The starting design was a 117-residue nanobody with no confident placement on its target, an RNA polymerase sigma factor from Clostridia. All structures and binding outcomes here were computed, and none was tested experimentally.

Target sequence: MCPQQATDENYVGKMPNDEKLDEKIIKQVLSGDTGAFAIIVDRYKNRVFTMAYRMLSSREEAEDVSQETFIKIYRSLKTYDAGRTKFSTWVYRITYNLCIDYLRKRKEAAPLEEDILAASSGTPEEITEARDSAVRLHQAVQNLPEEYRVPLMLFHFQGLSYQEICRVLNVPMSIVKNRLFRARKLLREKLDGGEGSGM

Starting nanobody: QVQLQESGGGLVQPGGSLRLSCAASGFTFSTSGMRWYRQAPGEEREFVAFIDPSGSNTNYADSVKGRFTISRDNGKNTLYLQMNSLKPEDTAVYFCVALGLTGPPSWGQGTQVTVSS

Backbone model:
């Protein structure tokens, strides 16, 4: 009989949450096990890319920001203070700042033109009414100005609290609440502008 | 139209576990971020957990990290909250919440969780 040690399946609550696992991995990296950093990359790569893509609306730039974010995290890891902020919030702040740098660089490199959407409809396949509405909503979010798009995305798609968003964006709570209110209003106006919602 | 129905609440001893479920209908569940909130008597509703549409991004209140796990099954239109190592301070009505991007969030009726001290 091969006795595998019985796992404490009923003791699921003792498994570290994301924050405690992150702190363990950070200690490993700082103690010299630099290969452990790949675990941080795997845990955060989708979250970082999603944030960057929604801020920049460019897959290539989002891939570049993602790579630069993890390089900066690695280089700055000694400065991370778990007593002041969650690691996830710290990662999002780095991501946000890099995206702002890209937006500033994009503005300096291009003549002062508005983004032009080369939206040619592809195949005319009919989508159910519910899925078509969801696609239109996500497209409208992508067309929002960044100051409304970012807090909306952080709250609705990344799940940050108001306090976490304040820390990521480095703005007061009143600004976060105002931007979220305005973001929702702008989305409603964009979706109602051609259809008239009597609601 | 949007319907959210929580279940799985009840009375449990400190240190025990419960699994809450939320059956969703009347909207496209698979494209909606979902949250759990709770409200203790005399308190304001507080954030507990978030999960994005794909299930890959989650966030938790500090008071529940390491003890609670949010998950979803998009094939069954169901949101879950696994609650382990329950404490008396976890006693509350727990609400399933679908976030509306253009309007107010949609709330379930809530399910009572009571952790006896």
């Amino acid at each position: 009989m091969c006795p595998q040690q019985a796992t404490d399946e009923n003791y699921v609550g003792k498994m570290p949450n994301d924050e405690k696992l992150d702190e363990k991995i950070i200690k490993q990296v700082l103690s010299g096990d630099t290969g452990a950093f790949a675990i941080i990359v795997d845990r955060y790569k989708n979250r970082v890319f999603t944030m960057a893509y929604r801020m920049l609306s460019s897959r290539e730039e989002a891939e570049d920001v993602s790579q630069e974010t993890f390089i900066k995290i690695y280089r700055s890891l000694k400065t991370y203070d778990a007593g002041r902020t969650k690691f996830s919030t710290w990662v999002y702040r780095i991501t946000y700042n890099l995206c702002i740098d890209y937006l500033r660089k994009r503005k300096e490199a291009a003549p002062l033109e508005e983004d032009i959407l080369a939206a040619s409809s592809g195949t005319p396949e009919e989508i159910t009414e519910a899925r078509d509405s969801a696609v239109r909503l996500h497209q409208a979010v992508q067309n929002l100005p960044e100051e409304y798009r970012v807090p909306l995305m952080l709250f609705h798609f990344q799940g940050l609290s108001y306090q976490e968003i304040c820390r990521v964006l480095n703005v007061p709570m009143s600004i976060v609440k105002n931007r979220l209110f305005r973001a929702r209003k702008l989305l409603r106006e964009k979706l109602d502008g051609g259809e008239g919602s009597g609601m | 139209q949007v319907q959210l129905q929580e279940s799985g609440g009840g009375l449990v001893q400190p240190g025990g576990s419960l699994r809450l479920s939320c059956a969703a209908s009347g909207f496209t569940f698979s494209t909606s971020g979902m949250r759990w909130y709770r409200q203790a008597p005399g308190e304001e509703r507080e954030f507990v957990a978030f999960i994005d549409p794909s299930g890959s991004n989650t966030n938790y209140a500090d008071s529940v990290k390491g003890r609670f796990t949010i998950s979803r099954d998009n094939g069954k239109n169901t949101l879950y909250l696994q609650m382990n190592s329950l404490k008396p301070e976890d006693t509350a009505v727990y609400f399933c919440v679908a976030l509306g991007l253009t309007g107010p969030p949609s709330w379930g009726q809530g399910t009572q969780v009571t952790v006896s001290s």

Residues are numbered sequentially along each chain, without an antibody numbering scheme. Every variant mutated the best nanobody so far, called the reference, and was compared with it.

R35E reversed a charge in CDR1, where the arginine had no reliable contacts to read. The variant was predicted to bind worse and was dropped. It too lacked a settled pose, so the structures offered no explanation.

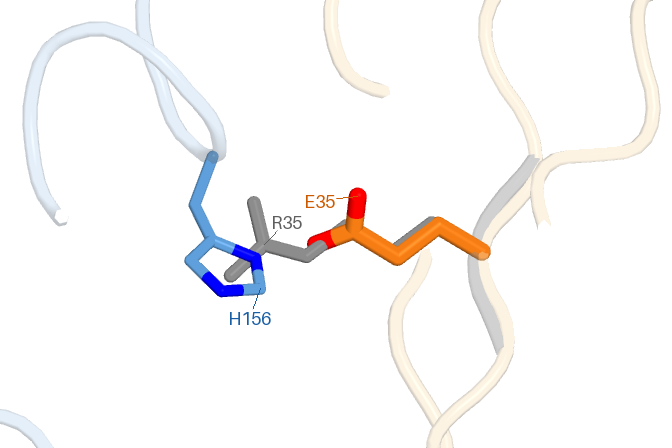
R35E near target H156, with the old binder laid onto the new pose, the old side chain gray, the new one orange and target residues blue. Only one of the repeated predictions is pictured each time, with dashes for its possible hydrogen bonds; the text goes by what most predictions agree on, which may be fewer bonds.

N57L replaced a polar CDR2 residue, also without known partners, with a hydrophobic one. The predicted gain was large, and this became the reference. The nanobody now had a defined position, with L57 against target R47 and Q158. Both have nonpolar stems beneath their polar tips, which probably gave leucine a surface to rest on.

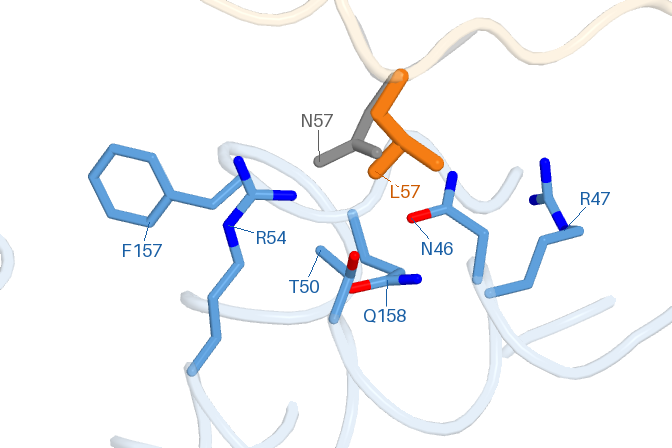
N57L with target R47, T50, F157 and Q158, the old binder laid onto the new pose.

T102Y enlarged a CDR3 residue that lay against target L187 and R188 and made a backbone hydrogen bond to R188. The mutation was predicted to be harmful. Tyrosine kept those contacts and reached target L191, while binder D62 met target K86. The pose moved, however, so accommodating the ring may have cost more than the extra contacts returned.

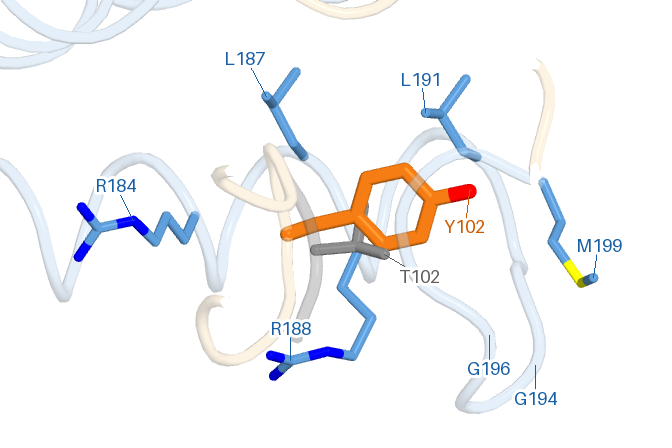
T102Y with target R184, L187, R188 and L191.

F50N+G100L changed two loops. In CDR2, F50 had covered the target stretch H156, F157, Q158 and G159, while G100 in CDR3 had only grazed target H156 and R184. Together they gave a predicted loss. In a shifted pose, N50 merely brushed Q158 and G159, and L100 found no new partners. Losing the aromatic ring was a plausible cause, though the two effects could not be separated.

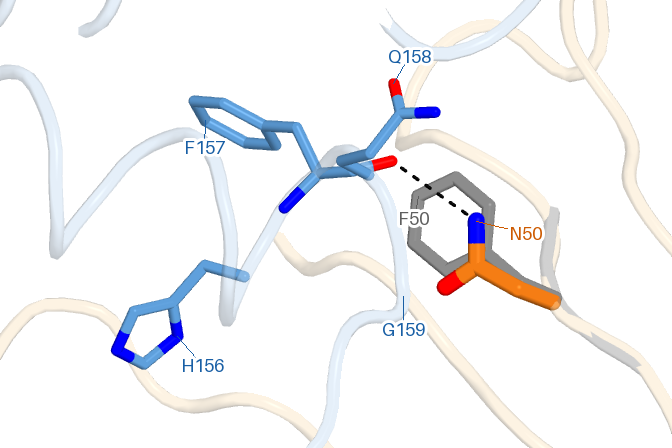
F50N with target H156 through G159, the old binder laid onto the new pose.

T28H+F50L paired a mutation at CDR1's T28, which had no consistent target contact, with leucine in place of that same ring. Predicted binding fell sharply, and the reference stayed N57L. The model could no longer place the nanobody reliably, and this pair alone could not show which mutation was responsible.

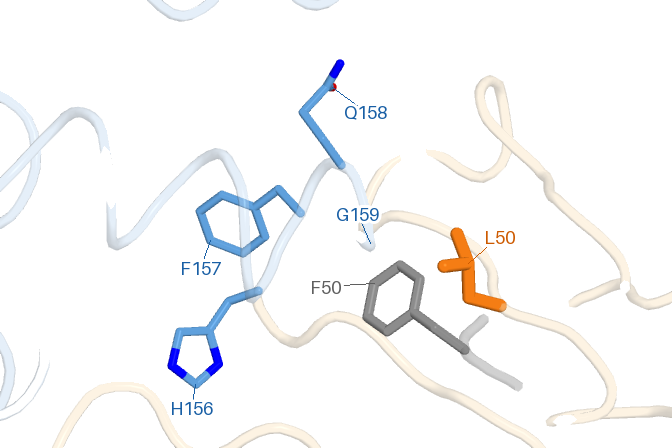
F50L with target H156, F157, Q158 and G159.

S32Y+S56G altered S32 in CDR1, which had no regular partner, and S56 in CDR2, which lightly touched target N46. This variant was predicted to bind better, and both mutations were carried forward. G56 hydrogen-bonded to N46 through its backbone, neighboring L57 added target T50, and Y32 made no lasting contact. Glycine's flexibility may have let CDR2 settle closer, but neither mutation was tried alone.

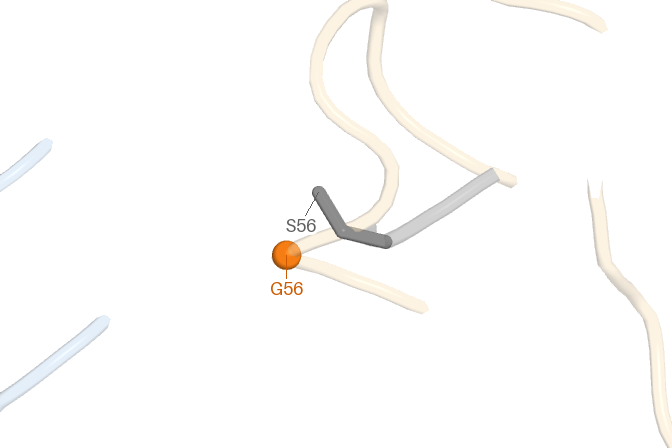
S56G, with no target residue close enough to be drawn.

F27L+T28D modified CDR1, where F27 had no stable contact and T28 skimmed target S133 and A134. The result was a predicted loss. The pose changed, L27 still had no partner, and D28 only grazed A134. These sparse contacts did not explain the outcome.

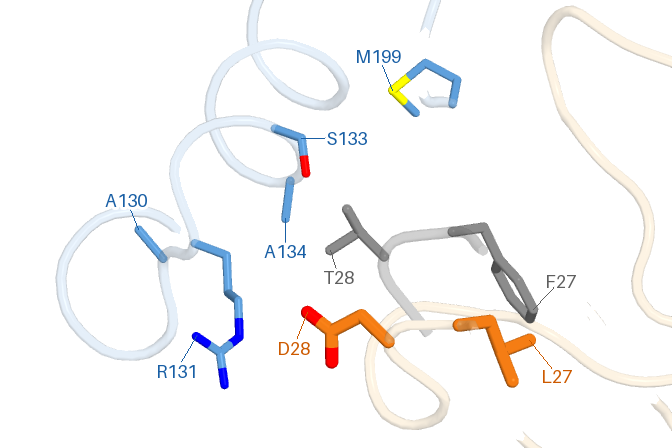
F27L+T28D with target A130, R131, S133, A134 and M199.

L99H put a polar ring in CDR3, where leucine had leaned on target F155 and made a backbone hydrogen bond to target H156. It was predicted to be helpful and joined the reference. Histidine preserved both interactions, and in the adjusted pose binder R35 gained a hydrogen bond to the backbone of target L160. The benefit may therefore have come from how the whole nanobody sat.

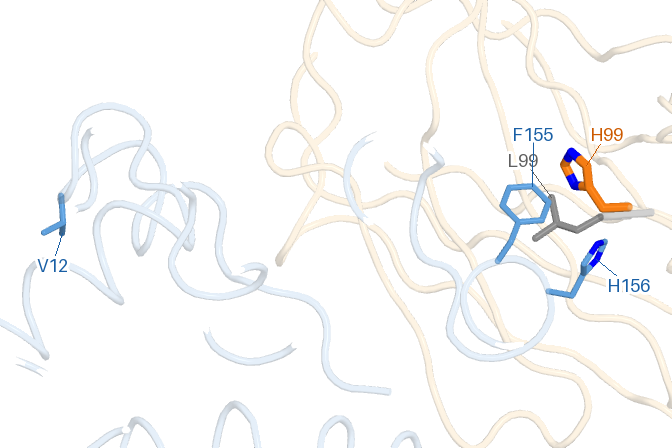
L99H with target V12, F155 and H156.

L57V shortened the CDR2 side chain that spanned target R47, T50 and Q158. The variant was predicted to bind far worse. Valine held only T50, and as the pose moved, binder N59 lost its hydrogen bond to R47, although binder K65 picked up target P16. Hydrophobicity alone was apparently insufficient without leucine's reach.

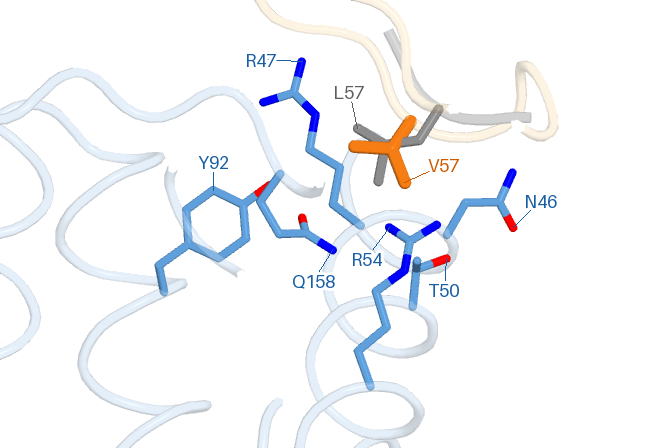
L57V with target N46, R47, T50 and Q158.

P53Y swapped a CDR2 proline resting on target F157 for a large aromatic residue. A large predicted loss followed. Tyrosine found no lasting contact and the nanobody shifted, breaking hydrogen bonds from binder T58 and N59 to target R47, and from N59 to the Q158 backbone. New contacts with target G159 and E164 did not compensate. Proline's compact ring may have both fitted F157 and shaped the loop.

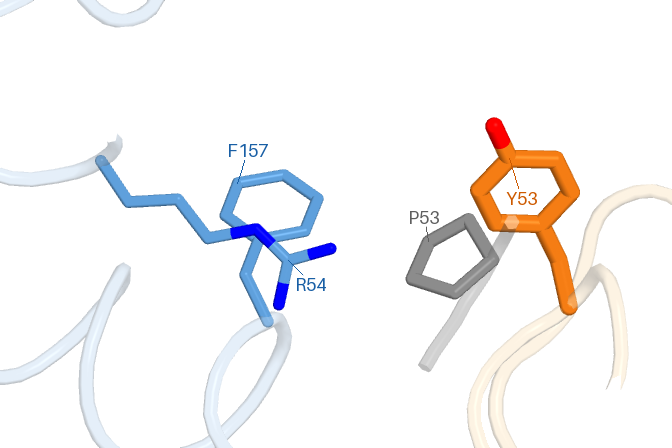
P53Y with target R54 and F157.

F50L, now on its own, replaced the phenylalanine lying across target H156 through G159. It was predicted to be very harmful. As with T28H+F50L, no dependable pose remained, so this mutation was enough to unsettle the modelled complex. A branched aliphatic side chain probably could not reproduce the ring's flat surface.

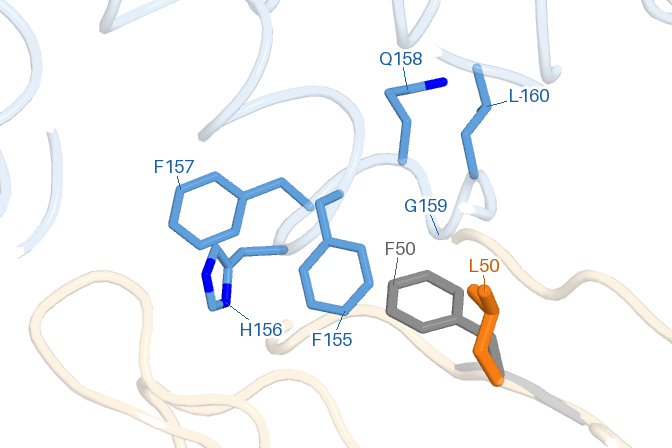
F50L with target F155 through L160, the variant laid onto the earlier design's pose.

F50W offered the same target stretch a larger ring than phenylalanine's. Here the prediction was for much weaker binding. Tryptophan kept F157, Q158 and G159 but lost H156. The nanobody moved, gaining contacts at target G159 and S161 while binder P53 left F157 and binder L57 and N59 lost their hold on Q158. With the smaller replacements, this suggested that the site needed phenylalanine's particular size and shape.

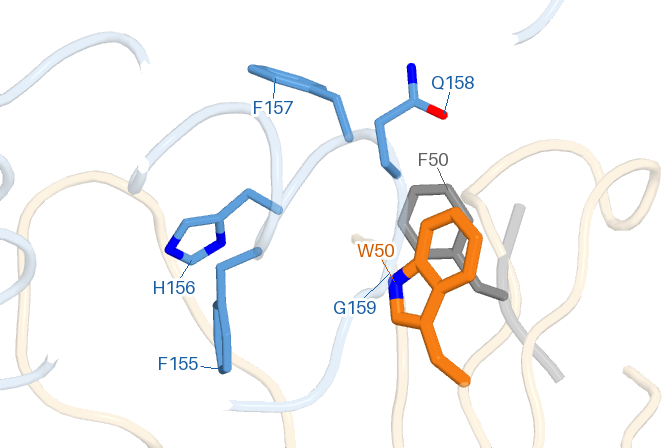
F50W with target F155 through G159.

L57P introduced proline where leucine had bridged target R47, T50 and Q158. The variant fared far worse in predicted binding. Proline scarcely reached R47, and the altered pose lacked the hydrogen bonds from binder N59 to R47 and Q158 and from binder R35 to L160. Like valine, it was probably too short, and it may also have constrained the backbone.

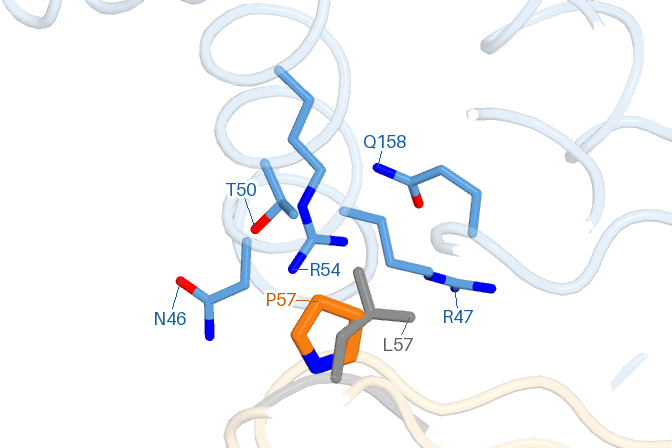
L57P with target N46, R47, T50 and Q158.

P53A put a small side chain in place of the proline that touched target F157. This produced a large predicted loss. Alanine made no consistent contact. As the pose shifted, binder F50 came away from H156 and F157 and binder T58 lost its bond to R47, though binder N59 bonded to target E164. Since both larger and smaller residues fared poorly, proline's shape and rigidity were likely what mattered.

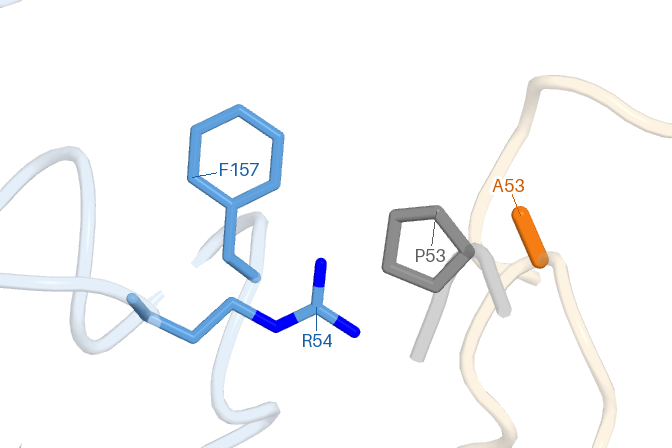
P53A with target R54 and F157.

T31S removed a methyl group from a CDR1 residue that sat against target A134. The mutation was predicted to be helpful and was kept. Serine only brushed A134, L137 and F157, but the pose adjusted so that binder V2 and F27 met target M199 and binder Y32 met L137. The smaller side chain may have made room for its neighbors to approach.

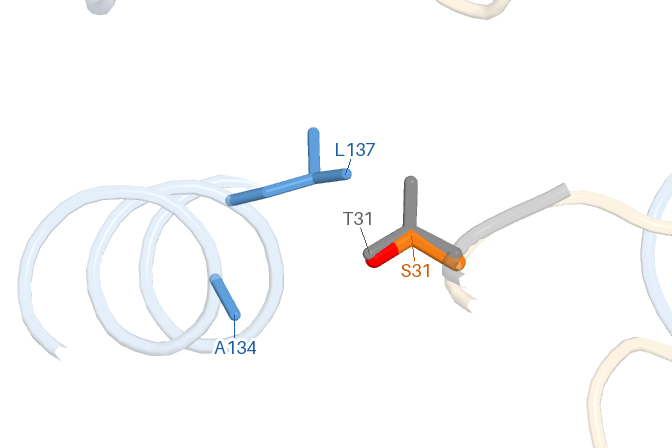
T31S with target A134 and L137.

The best design overall carried T31S+S32Y+S56G+N57L+L99H. It had a confidently modelled interface and was predicted to bind far better than the start.

Its sequence: QVQLQESGGGLVQPGGSLRLSCAASGFTFSSYGMRWYRQAPGEEREFVAFIDPSGGLTNYADSVKGRFTISRDNGKNTLYLQMNSLKPEDTAVYFCVAHGLTGPPSWGQGTQVTVSS

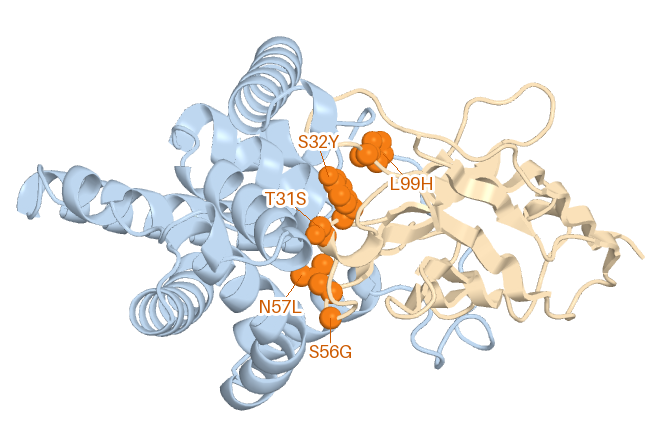
The final complex, with the target pale blue, the binder pale orange and side chains that differ from the start as orange spheres.

The predictions favored a binder that fitted closely around target F155 through L160 and the helix bearing R47 and T50. CDR2 was especially particular, preferring phenylalanine at 50 across H156 through G159, proline at 53 against F157, and leucine at 57, long enough to span R47, T50 and Q158. Around this core, binder R35 and N59 hydrogen-bonded to the target's backbone, G56 and T58 used their own backbones to reach N46 and R47, and binder D52 and K65 formed salt bridges with target R54 and D18.

In CDR3, histidine was favored at 99 beside target F155, hydrophobic L101 met L137, L152, H156 and F157, and compact T102 lay against L187 and R188. In CDR1, a small serine at 31 accompanied Y32's contacts with target L137 and M199. The predictions argued against resizing F50, shortening L57, replacing P53, putting a bulky ring at 102 or making position 35 acidic. Added contacts tended not to pay when the CDR2 core lost its own.